# Side-chain swaps in a nanobody against a Treponema BrnT family toxin

Our target was a BrnT family toxin from Treponema: MPKGELIIDGRFEWWSEKNEANIINHGYSFKEIEAVFDDPYFYEMYDRKHSDESQTRYFGLGCIADKFLALQVSFTEKERIHLITARDATPKEREKYYERLRKIYHKM

We started from this nanobody, numbered sequentially along its chain: QVQLVESGGGLVQAGGSLRLSCAASGYTPGIQTFGWFRQAPGKEREGVAAMFTRLGYTLYADSVKGRFTISRDKGKNTVYLQMDSLKPEDTATYYCAAEVTLEGGDWEWQWGQGTQVTVSS

Modelled complex:
Amino acid sequence: MPKGELIIDGRFEWWSEKNEANIINHGYSFKEIEAVFDDPYFYEMYDRKHSDESQTRYFGLGCIADKFLALQVSFTEKERIHLITARDATPKEREKYYERLRKIYHKM
Amino acid sequence: QVQLVESGGGLVQAGGSLRLSCAASGYTPGIQTFGWFRQAPGKEREGVAAMFTRLGYTLYADSVKGRFTISRDKGKNTVYLQMDSLKPEDTATYYCAAEVTLEGGDWEWQWGQGTQVTVSS
């Protein structure tokens, strides 16, 4: 499947055709969701199903606070964060994110 | 899978300082958060300070803000709690803790054995 051009934007990178597909399928460009990685509570998990010996894939849950936007992102990371997908978090994912945040907040 | 060993506790006069250390070993790349917690006799364990590993963001309990500093030695997987301007109410057992992500998106906190800090007036 053609990937198009590799776009590099600071610490982020993505294939241009993946970005266009993400806009179509999920309504987000990768550029506009980069701020999710600045969420101090960003939560990342190993994606065993989609990882192999050549690359380790993660998915993460985070918020862009000034948009009140909870997102699930899929990415790999070597020198840069390679974005694969970004979509709205599901209700179950939101619940897990806020449960963790609430637990941290109440302990402090 | 992660082991945490605290050191640096002891007896100190009010207004003094102590520095706690926590050596992390085992599967340390899986750590998402380092934390310091404390528990005084007859009280519930409470969070004191936390550091999120991706961005280095820190969070402090209001009671210690401005007096305590969490820091990390990247090369040694050692986390510190610098405690300045100590008060008798800071007397507690202090625990190092690490939040580790599990497969399937769950998390767990793994704990050290604790080190005693006693602040005399």
């Amino acid at each position: 499947m053609p990937k198009g051009e590799l776009i590099i934007d600071g610490r982020f990178e993505w294939w241009s055709e993946k970005n266009e597909a993400n806009i179509i399928n999920h309504g987000y460009s990768f550029k506009e969701i980069e701020a999710v990685f600045d969420d101090p509570y960003f939560y990342e998990m190993y994606d065993r199903k989609h990882s192999d010996e050549s690359q380790t894939r993660y998915f993460g849950l985070g918020c862009i606070a000034d948009k009140f936007l909870a997102l699930q992102v899929s990415f790999t990371e070597k020198e840069r964060i390679h974005l694969i997908t970004a979509r709205d978090a599901t209700p179950k994912e939101r619940e897990k994110y806020y449960e963790r945040l609430r637990k941290i907040y109440h302990k402090m | 899978q992660v082991q945490l060993v605290e050191s640096g506790g002891g007896l100190v006069q009010a207004g003094g300082s102590l520095r706690l250390s926590c050596a992390a070993s085992g599967y340390t790349p899986g750590i998402q958060t380092f934390g310091w917690f404390r528990q005084a006799p007859g009280k519930e364990r409470e969070g004191v300070a936390a550091m999120f590993t991706r961005l280095g963001y820190t969070l402090y309990a209001d009671s210690v803000k401005g007096r305590f500093t969490i820091s990390r030695d990247k090369g040694k997987n050692t986390v510190y709690l610098q405690m300045d301007s100590l008060k008798p109410e800071d007397t507690a057992t202090y625990y190092c803790a690490a939040e580790v992500t599990l497969e399937g998106g769950d998390w767990e906190w793994q704990w050290g054995q604790g080190t005693q800090v006693t602040v005399s007036s």

Everything I say about structures and binding comes from computational prediction, with nothing measured.

## R54G/E99D/W107F

Our first mutant, R54G/E99D/W107F, was predicted to bind the target more loosely. In the parent sequence, R54 in CDR2 formed salt bridges with target E44 and E77. In CDR3, E99 paired with target R100, and W107 lay against target Y43, K96, E99 and R100. The mutant had no reliable pose, so I couldn't single out a swap.

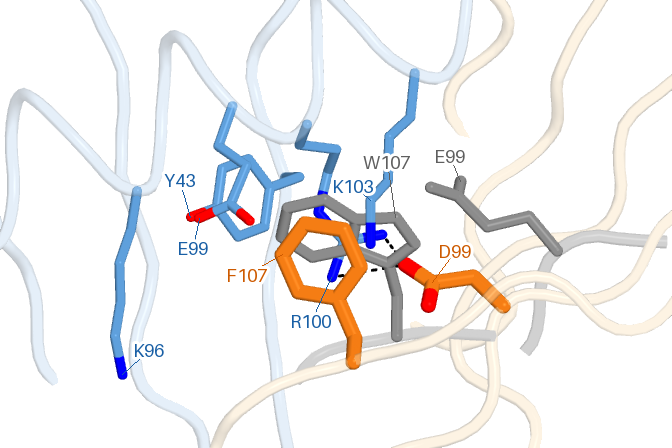
W107F and E99D near target Y43, K96 and R100, with old side chains gray, new ones orange and target residues blue. Throughout, dashed lines are the polar contacts of just the one model drawn; the description keeps to bonds found in a majority of the models.

## A50K/R54S/L55Y

With A50K/R54S/L55Y, all in CDR2, the modelled complex seemed more loosely bound. A50 had grazed target M108, and L55 had rested on target D38. Serine could not replace R54's positive charge, a possible cost, although no clear pose emerged to confirm it.

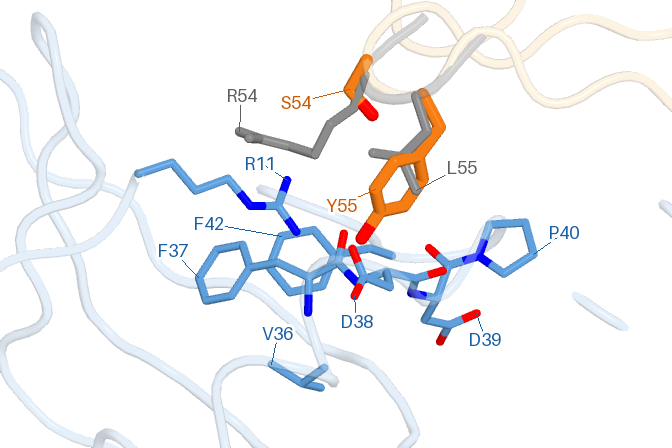
R54S and L55Y, laid onto the parent's pose, near target F37, D38 and P40.

## R54E/E99W/W107R

Now, when it came to R54E/E99W/W107R, predicted binding got worse. We had reversed a charge facing target E44 and E77, removed the acid facing target R100, and put arginine where tryptophan had met target K96 and R100. Repulsion seemed plausible, but the docking was uncertain.

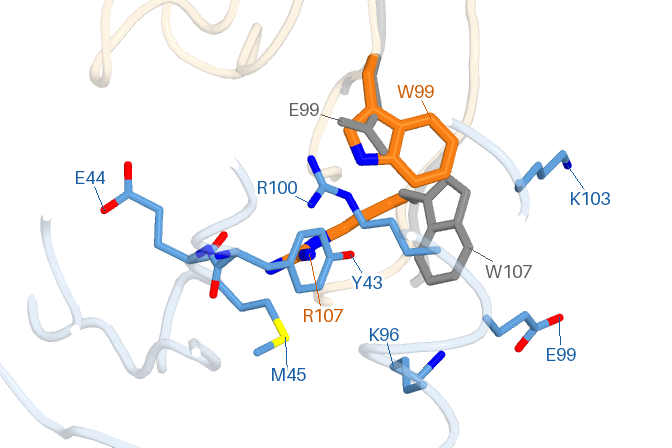
W107R and E99W, laid onto the parent's pose, near target Y43, K96 and R100.

## F52I/D106E/W107F

Next we evaluated F52I/D106E/W107F, and the result was a looser predicted binder than the parent sequence. F52 in CDR2 had covered target P40, Y41 and I104, while D106 had paired with target K96. Shrinking the aromatics may have cost packing, though I had no dependable structure to check.

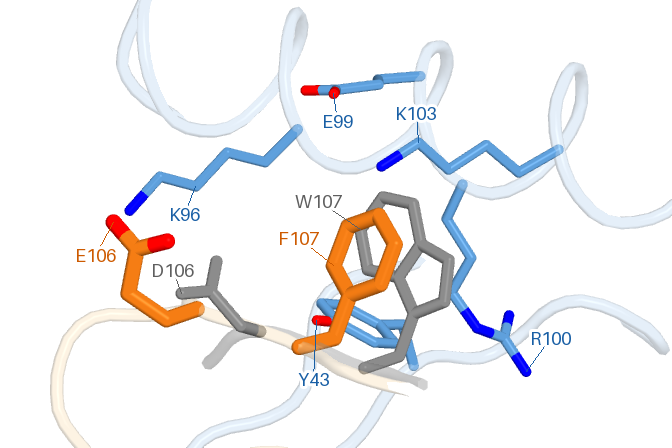
W107F and D106E near target Y43, K96 and R100.

## T101K/E103Q/W107Y

For the T101K/E103Q/W107Y mutant, computed affinity fell. T101 in CDR3 had hydrogen-bonded to the target's strand backbone at E44, and E103 had formed a salt bridge with target R48. Lysine lacks that hydroxyl, glutamine that charge, and tyrosine the breadth of W107. The mutant never settled convincingly, leaving the cause open.

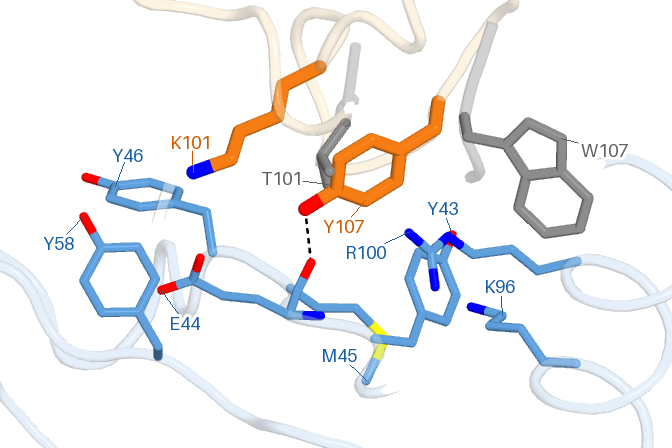
W107Y and T101K near target Y43, E44, M45 and R100.

## Y57R/E99Y/G105R

Y57R/E99Y/G105R was expected to weaken binding. Y57 in CDR2 had leaned on target P40, E99 had paired with target R100, and G105's backbone had hydrogen-bonded to target Y43. Without a trustworthy pose, I couldn't tell which change mattered.

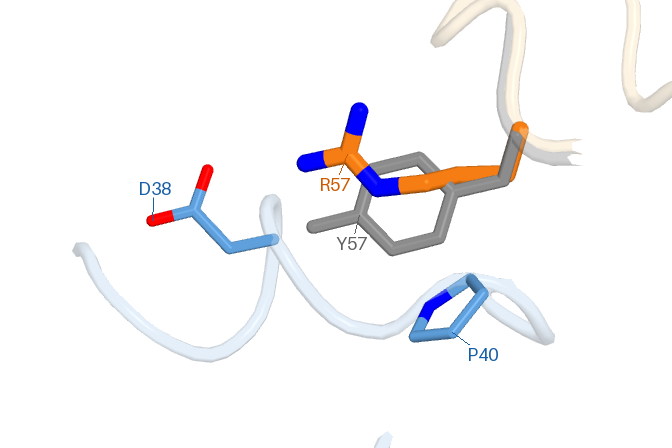
Y57R, laid onto the parent's pose, near target D38 and P40.

## P29F/T33V/E108D

As for P29F/T33V/E108D, this mutant was predicted to bind far more tightly, and it became the parent sequence. P29 in CDR1 had made no lasting contact, whereas phenylalanine packed against target Y46 and T56. V33 brushed target I104 as well as R100, and position 108 stayed out of contact. Elsewhere, binder Y57 gained target Y41, and binder L59 gained target Y105. The new aromatic patch was a tempting explanation, but the swaps came together.

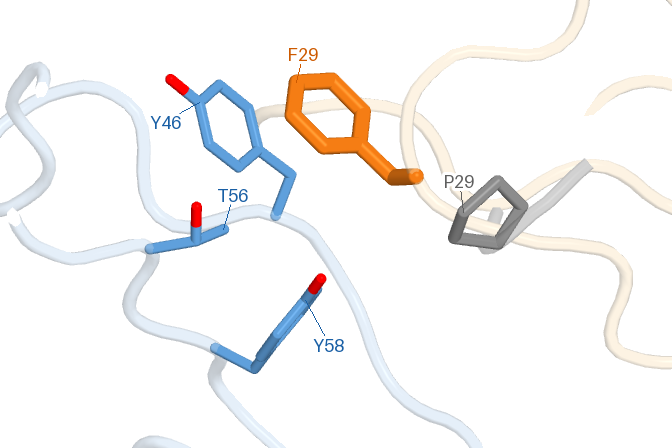
P29F, with the old binder laid onto the new pose, near target Y46, T56 and Y58.

## F29L/F52W/E103I

With F29L/F52W/E103I, the predicted complex seemed far more loosely bound. We had removed the ring against target Y46, enlarged the one against target Y41 and I104, and given up the salt bridge to target R48. Any of these might have hurt, and no credible pose remained.

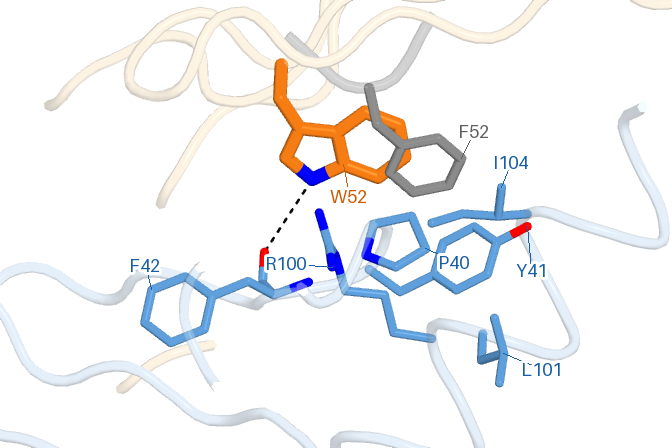
F52W near target P40, Y41 and I104.

## F29Y/Q32E/L102F

When it came to F29Y/Q32E/L102F, modelled binding got much worse, with the placement unresolved. F29 had met target Y46 and T56, and L102 had bonded backbone to backbone with that same Y46. Q32 in CDR1 had hydrogen-bonded to target E44's backbone, so glutamate there may have set acid against acid.

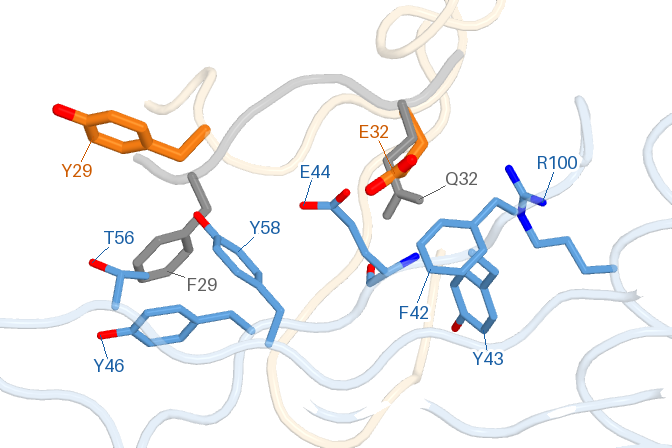
Q32E and F29Y near target Y43, E44, Y46 and T56.

## F52W/Y57M/W107F

We then evaluated F52W/Y57M/W107F and got a far looser predicted binder. F52 and Y57 had together covered the target's P40–Y41 loop, while W107 lay against target Y43 and K103. Reshaping all these aromatics perhaps spoiled the fit, but the model offered no firm arrangement.

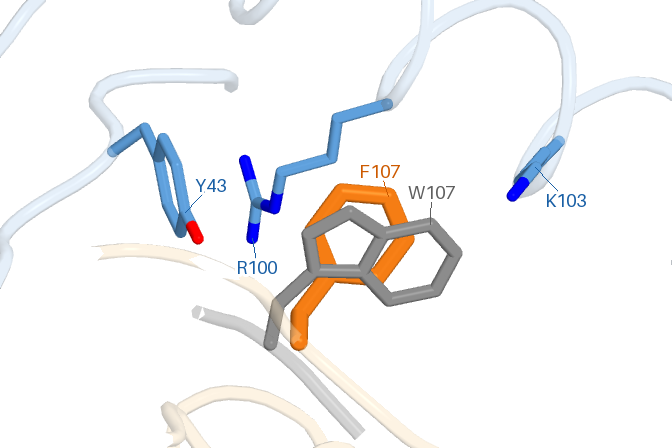
W107F near target Y43, R100 and K103.

## F29H

For the F29H mutant, predicted affinity stayed about level, and we kept phenylalanine. Histidine still packed on target Y46 but let go of T56. I inferred that a smaller, more polar ring could serve here, and that the T56 contact was dispensable.

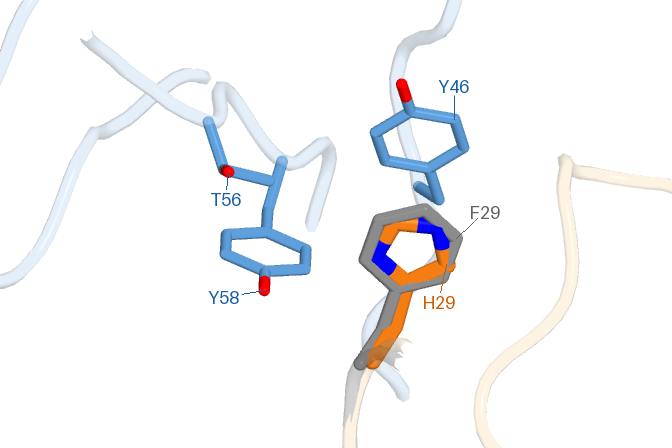
F29H near target Y46, T56 and Y58.

## W109G

W109G was expected to leave binding about as it was, and we didn't adopt it. This CDR3 tryptophan had only skimmed target I104, and glycine made no steady contact. Binder D108 gained a salt bridge with target K107, while binder W107 lost target Y43. So the large side chain apparently contributed little, or those shifts compensated.

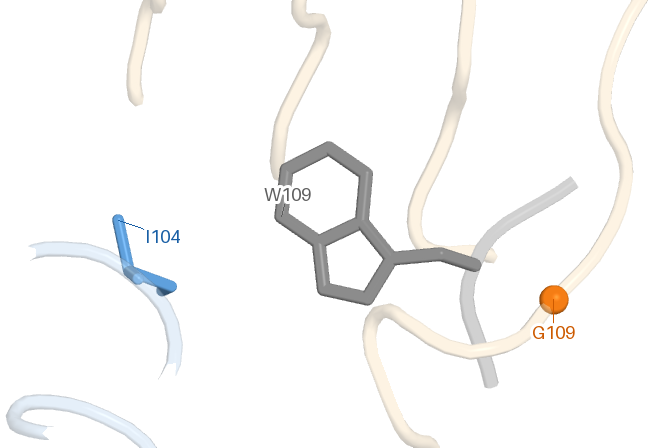
W109G near target I104.

## F52Y/R54Y/D106E

As for F52Y/R54Y/D106E, it was predicted to bind far more loosely and could not be placed with confidence. D106 had by now only a glancing contact with target Y43. I suspected the other swaps more, since they added a hydroxyl near target I104 and removed the charge pairing with target E44 and E77.

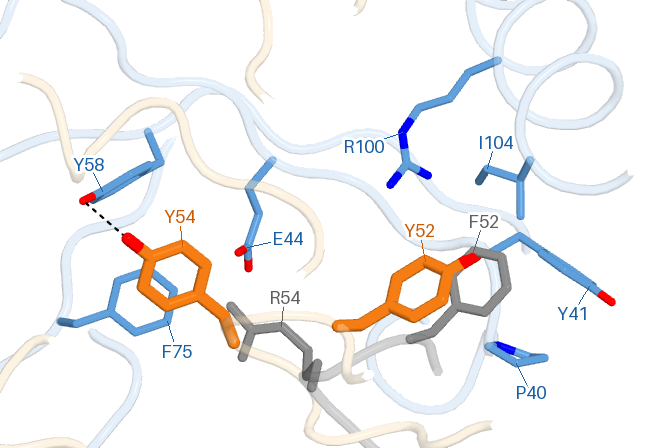
R54Y and F52Y near target Y41, E44 and I104.

## Q32E/F52I/G104N

With Q32E/F52I/G104N, the computed complex seemed much more loosely bound. Again we had put an acid beside target E44 and taken the ring away from target Y41. G104, lightly touching target Y46 and K96, also acquired a side chain. The pose was too uncertain to separate these effects.

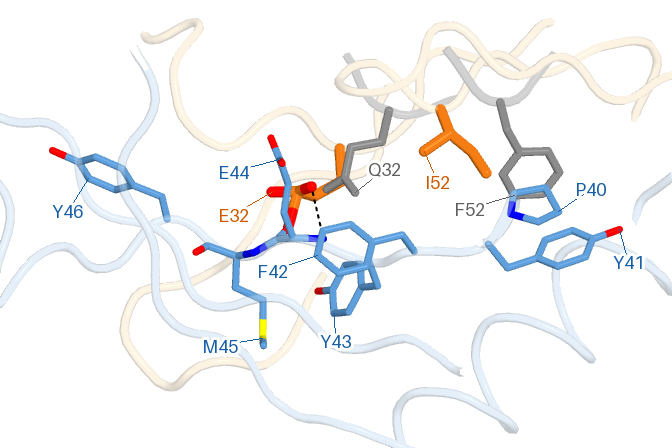
Q32E and F52I near target P40, Y41 and E44.

## E99D

Now, when it came to E99D alone, predicted binding got better, giving us a new parent sequence. Curiously, the shorter acid lost its steady contact with target R100. Binder V33 packed on target I104, and the binder's framework E44 formed a salt bridge with target K107, which binder F37 released. The local contacts didn't explain the gain, though the interface may have resettled. Notice that this same swap had been part of our first, losing mutant.

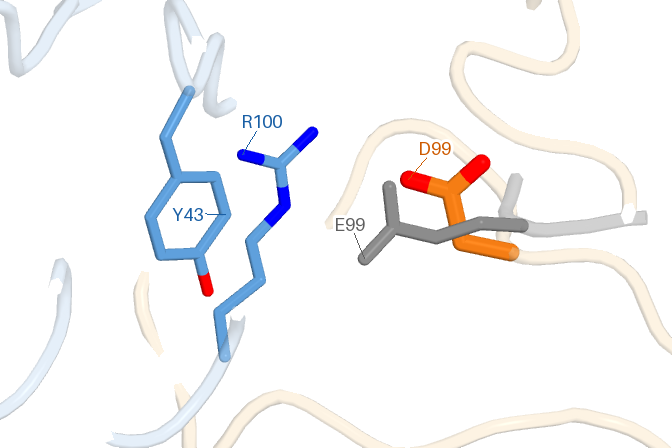
E99D near target Y43 and R100.

## L59S/L102R/G105R

Next came L59S/L102R/G105R, a tighter predicted binder that became the parent sequence. S59 in CDR2 kept leucine's packing on target Y105 and added a hydrogen bond through its polar character. R102 made the backbone bond to target Y46 that leucine had shown earlier but no longer held, while R105 only grazed target Y43. Binder F52 gained target L101 and Y105, and binder R54 packed on target F42. Perhaps the smaller serine let CDR2 sit closer, but no mutant isolated it.

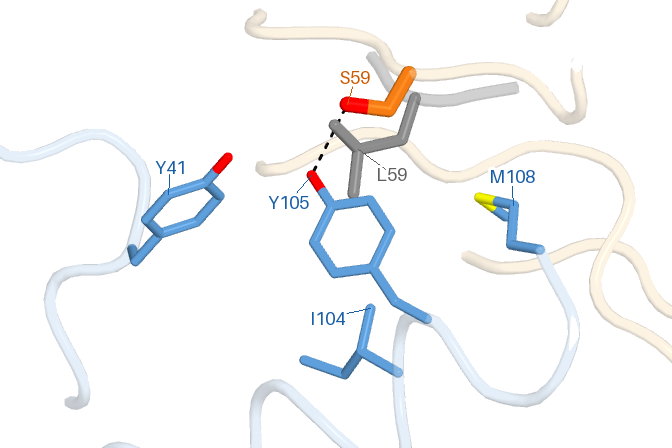
L59S near target Y41, I104 and Y105.

## F52Y/Y57T/R105V

For the F52Y/Y57T/R105V mutant, predicted affinity fell sharply. Y52 lost target L101 and Y105, and T57 held target P40 but lost Y41. V105 gained packing on target K96 and a backbone hydrogen bond to target Y43. However, binder S59 stopped packing on target Y105, and binder G104 and W107 lost backbone hydrogen bonds to the target's helix. My reading was that thinner CDR2 packing outweighed the gains.

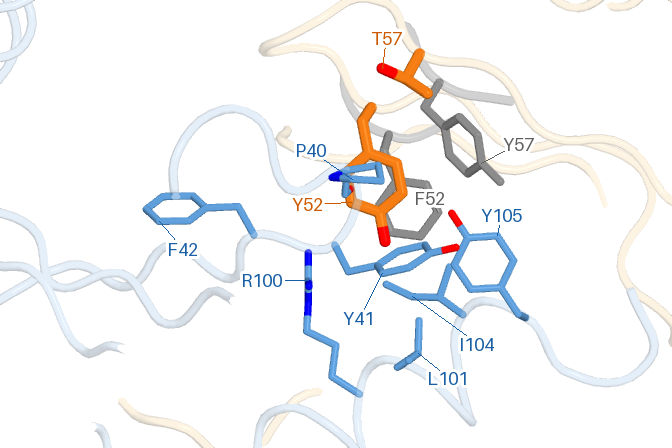
F52Y and Y57T near target P40, Y41, L101 and Y105.

## What the predictions favored

Our best design carried P29F/T33V/L59S/E99D/L102R/G105R/E108D, and it was predicted to bind far better than the start, with a confidently modelled interface: QVQLVESGGGLVQAGGSLRLSCAASGYTFGIQVFGWFRQAPGKEREGVAAMFTRLGYTSYADSVKGRFTISRDKGKNTVYLQMDSLKPEDTATYYCAADVTREGRDWDWQWGQGTQVTVSS

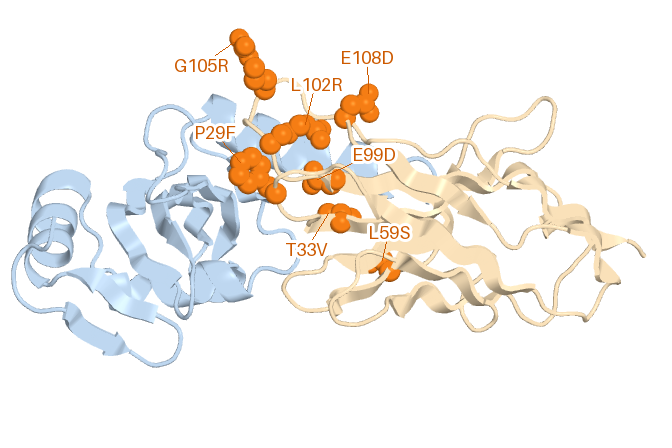
The final complex, with the target pale blue, the binder pale orange and the side chains changed from the start as orange spheres.

So what did this target want? The predictions favored a ring at binder position 29 against target Y46, either phenylalanine or histidine. They favored F52 and Y57 over the target's P40–Y41 loop, with F52 also reaching its helix at L101, I104 and Y105. Small, polar S59 suited target Y105, hydrophobic V33 met target I104, and broad W107 spanned target Y43 and that helix.

Along the target's strand, the favored design used neutral hydrogen bonding, from Q32 to the E44 backbone and from R102's backbone to Y46, with T101 packed alongside. Its charges were complementary: binder R54 faced target E44 and E77, binder E103 faced target R48, and binder E44 faced target K107. Position 99 preferred the shorter aspartate, which paired with target R100 in the final model.

The predictions argued against replacing F52, R54, Y57, E103 or W107, or making Q32 acidic. Every mutant that did so lost ground, although each carried other swaps, so take those as cautions about combinations more than verdicts on single residues.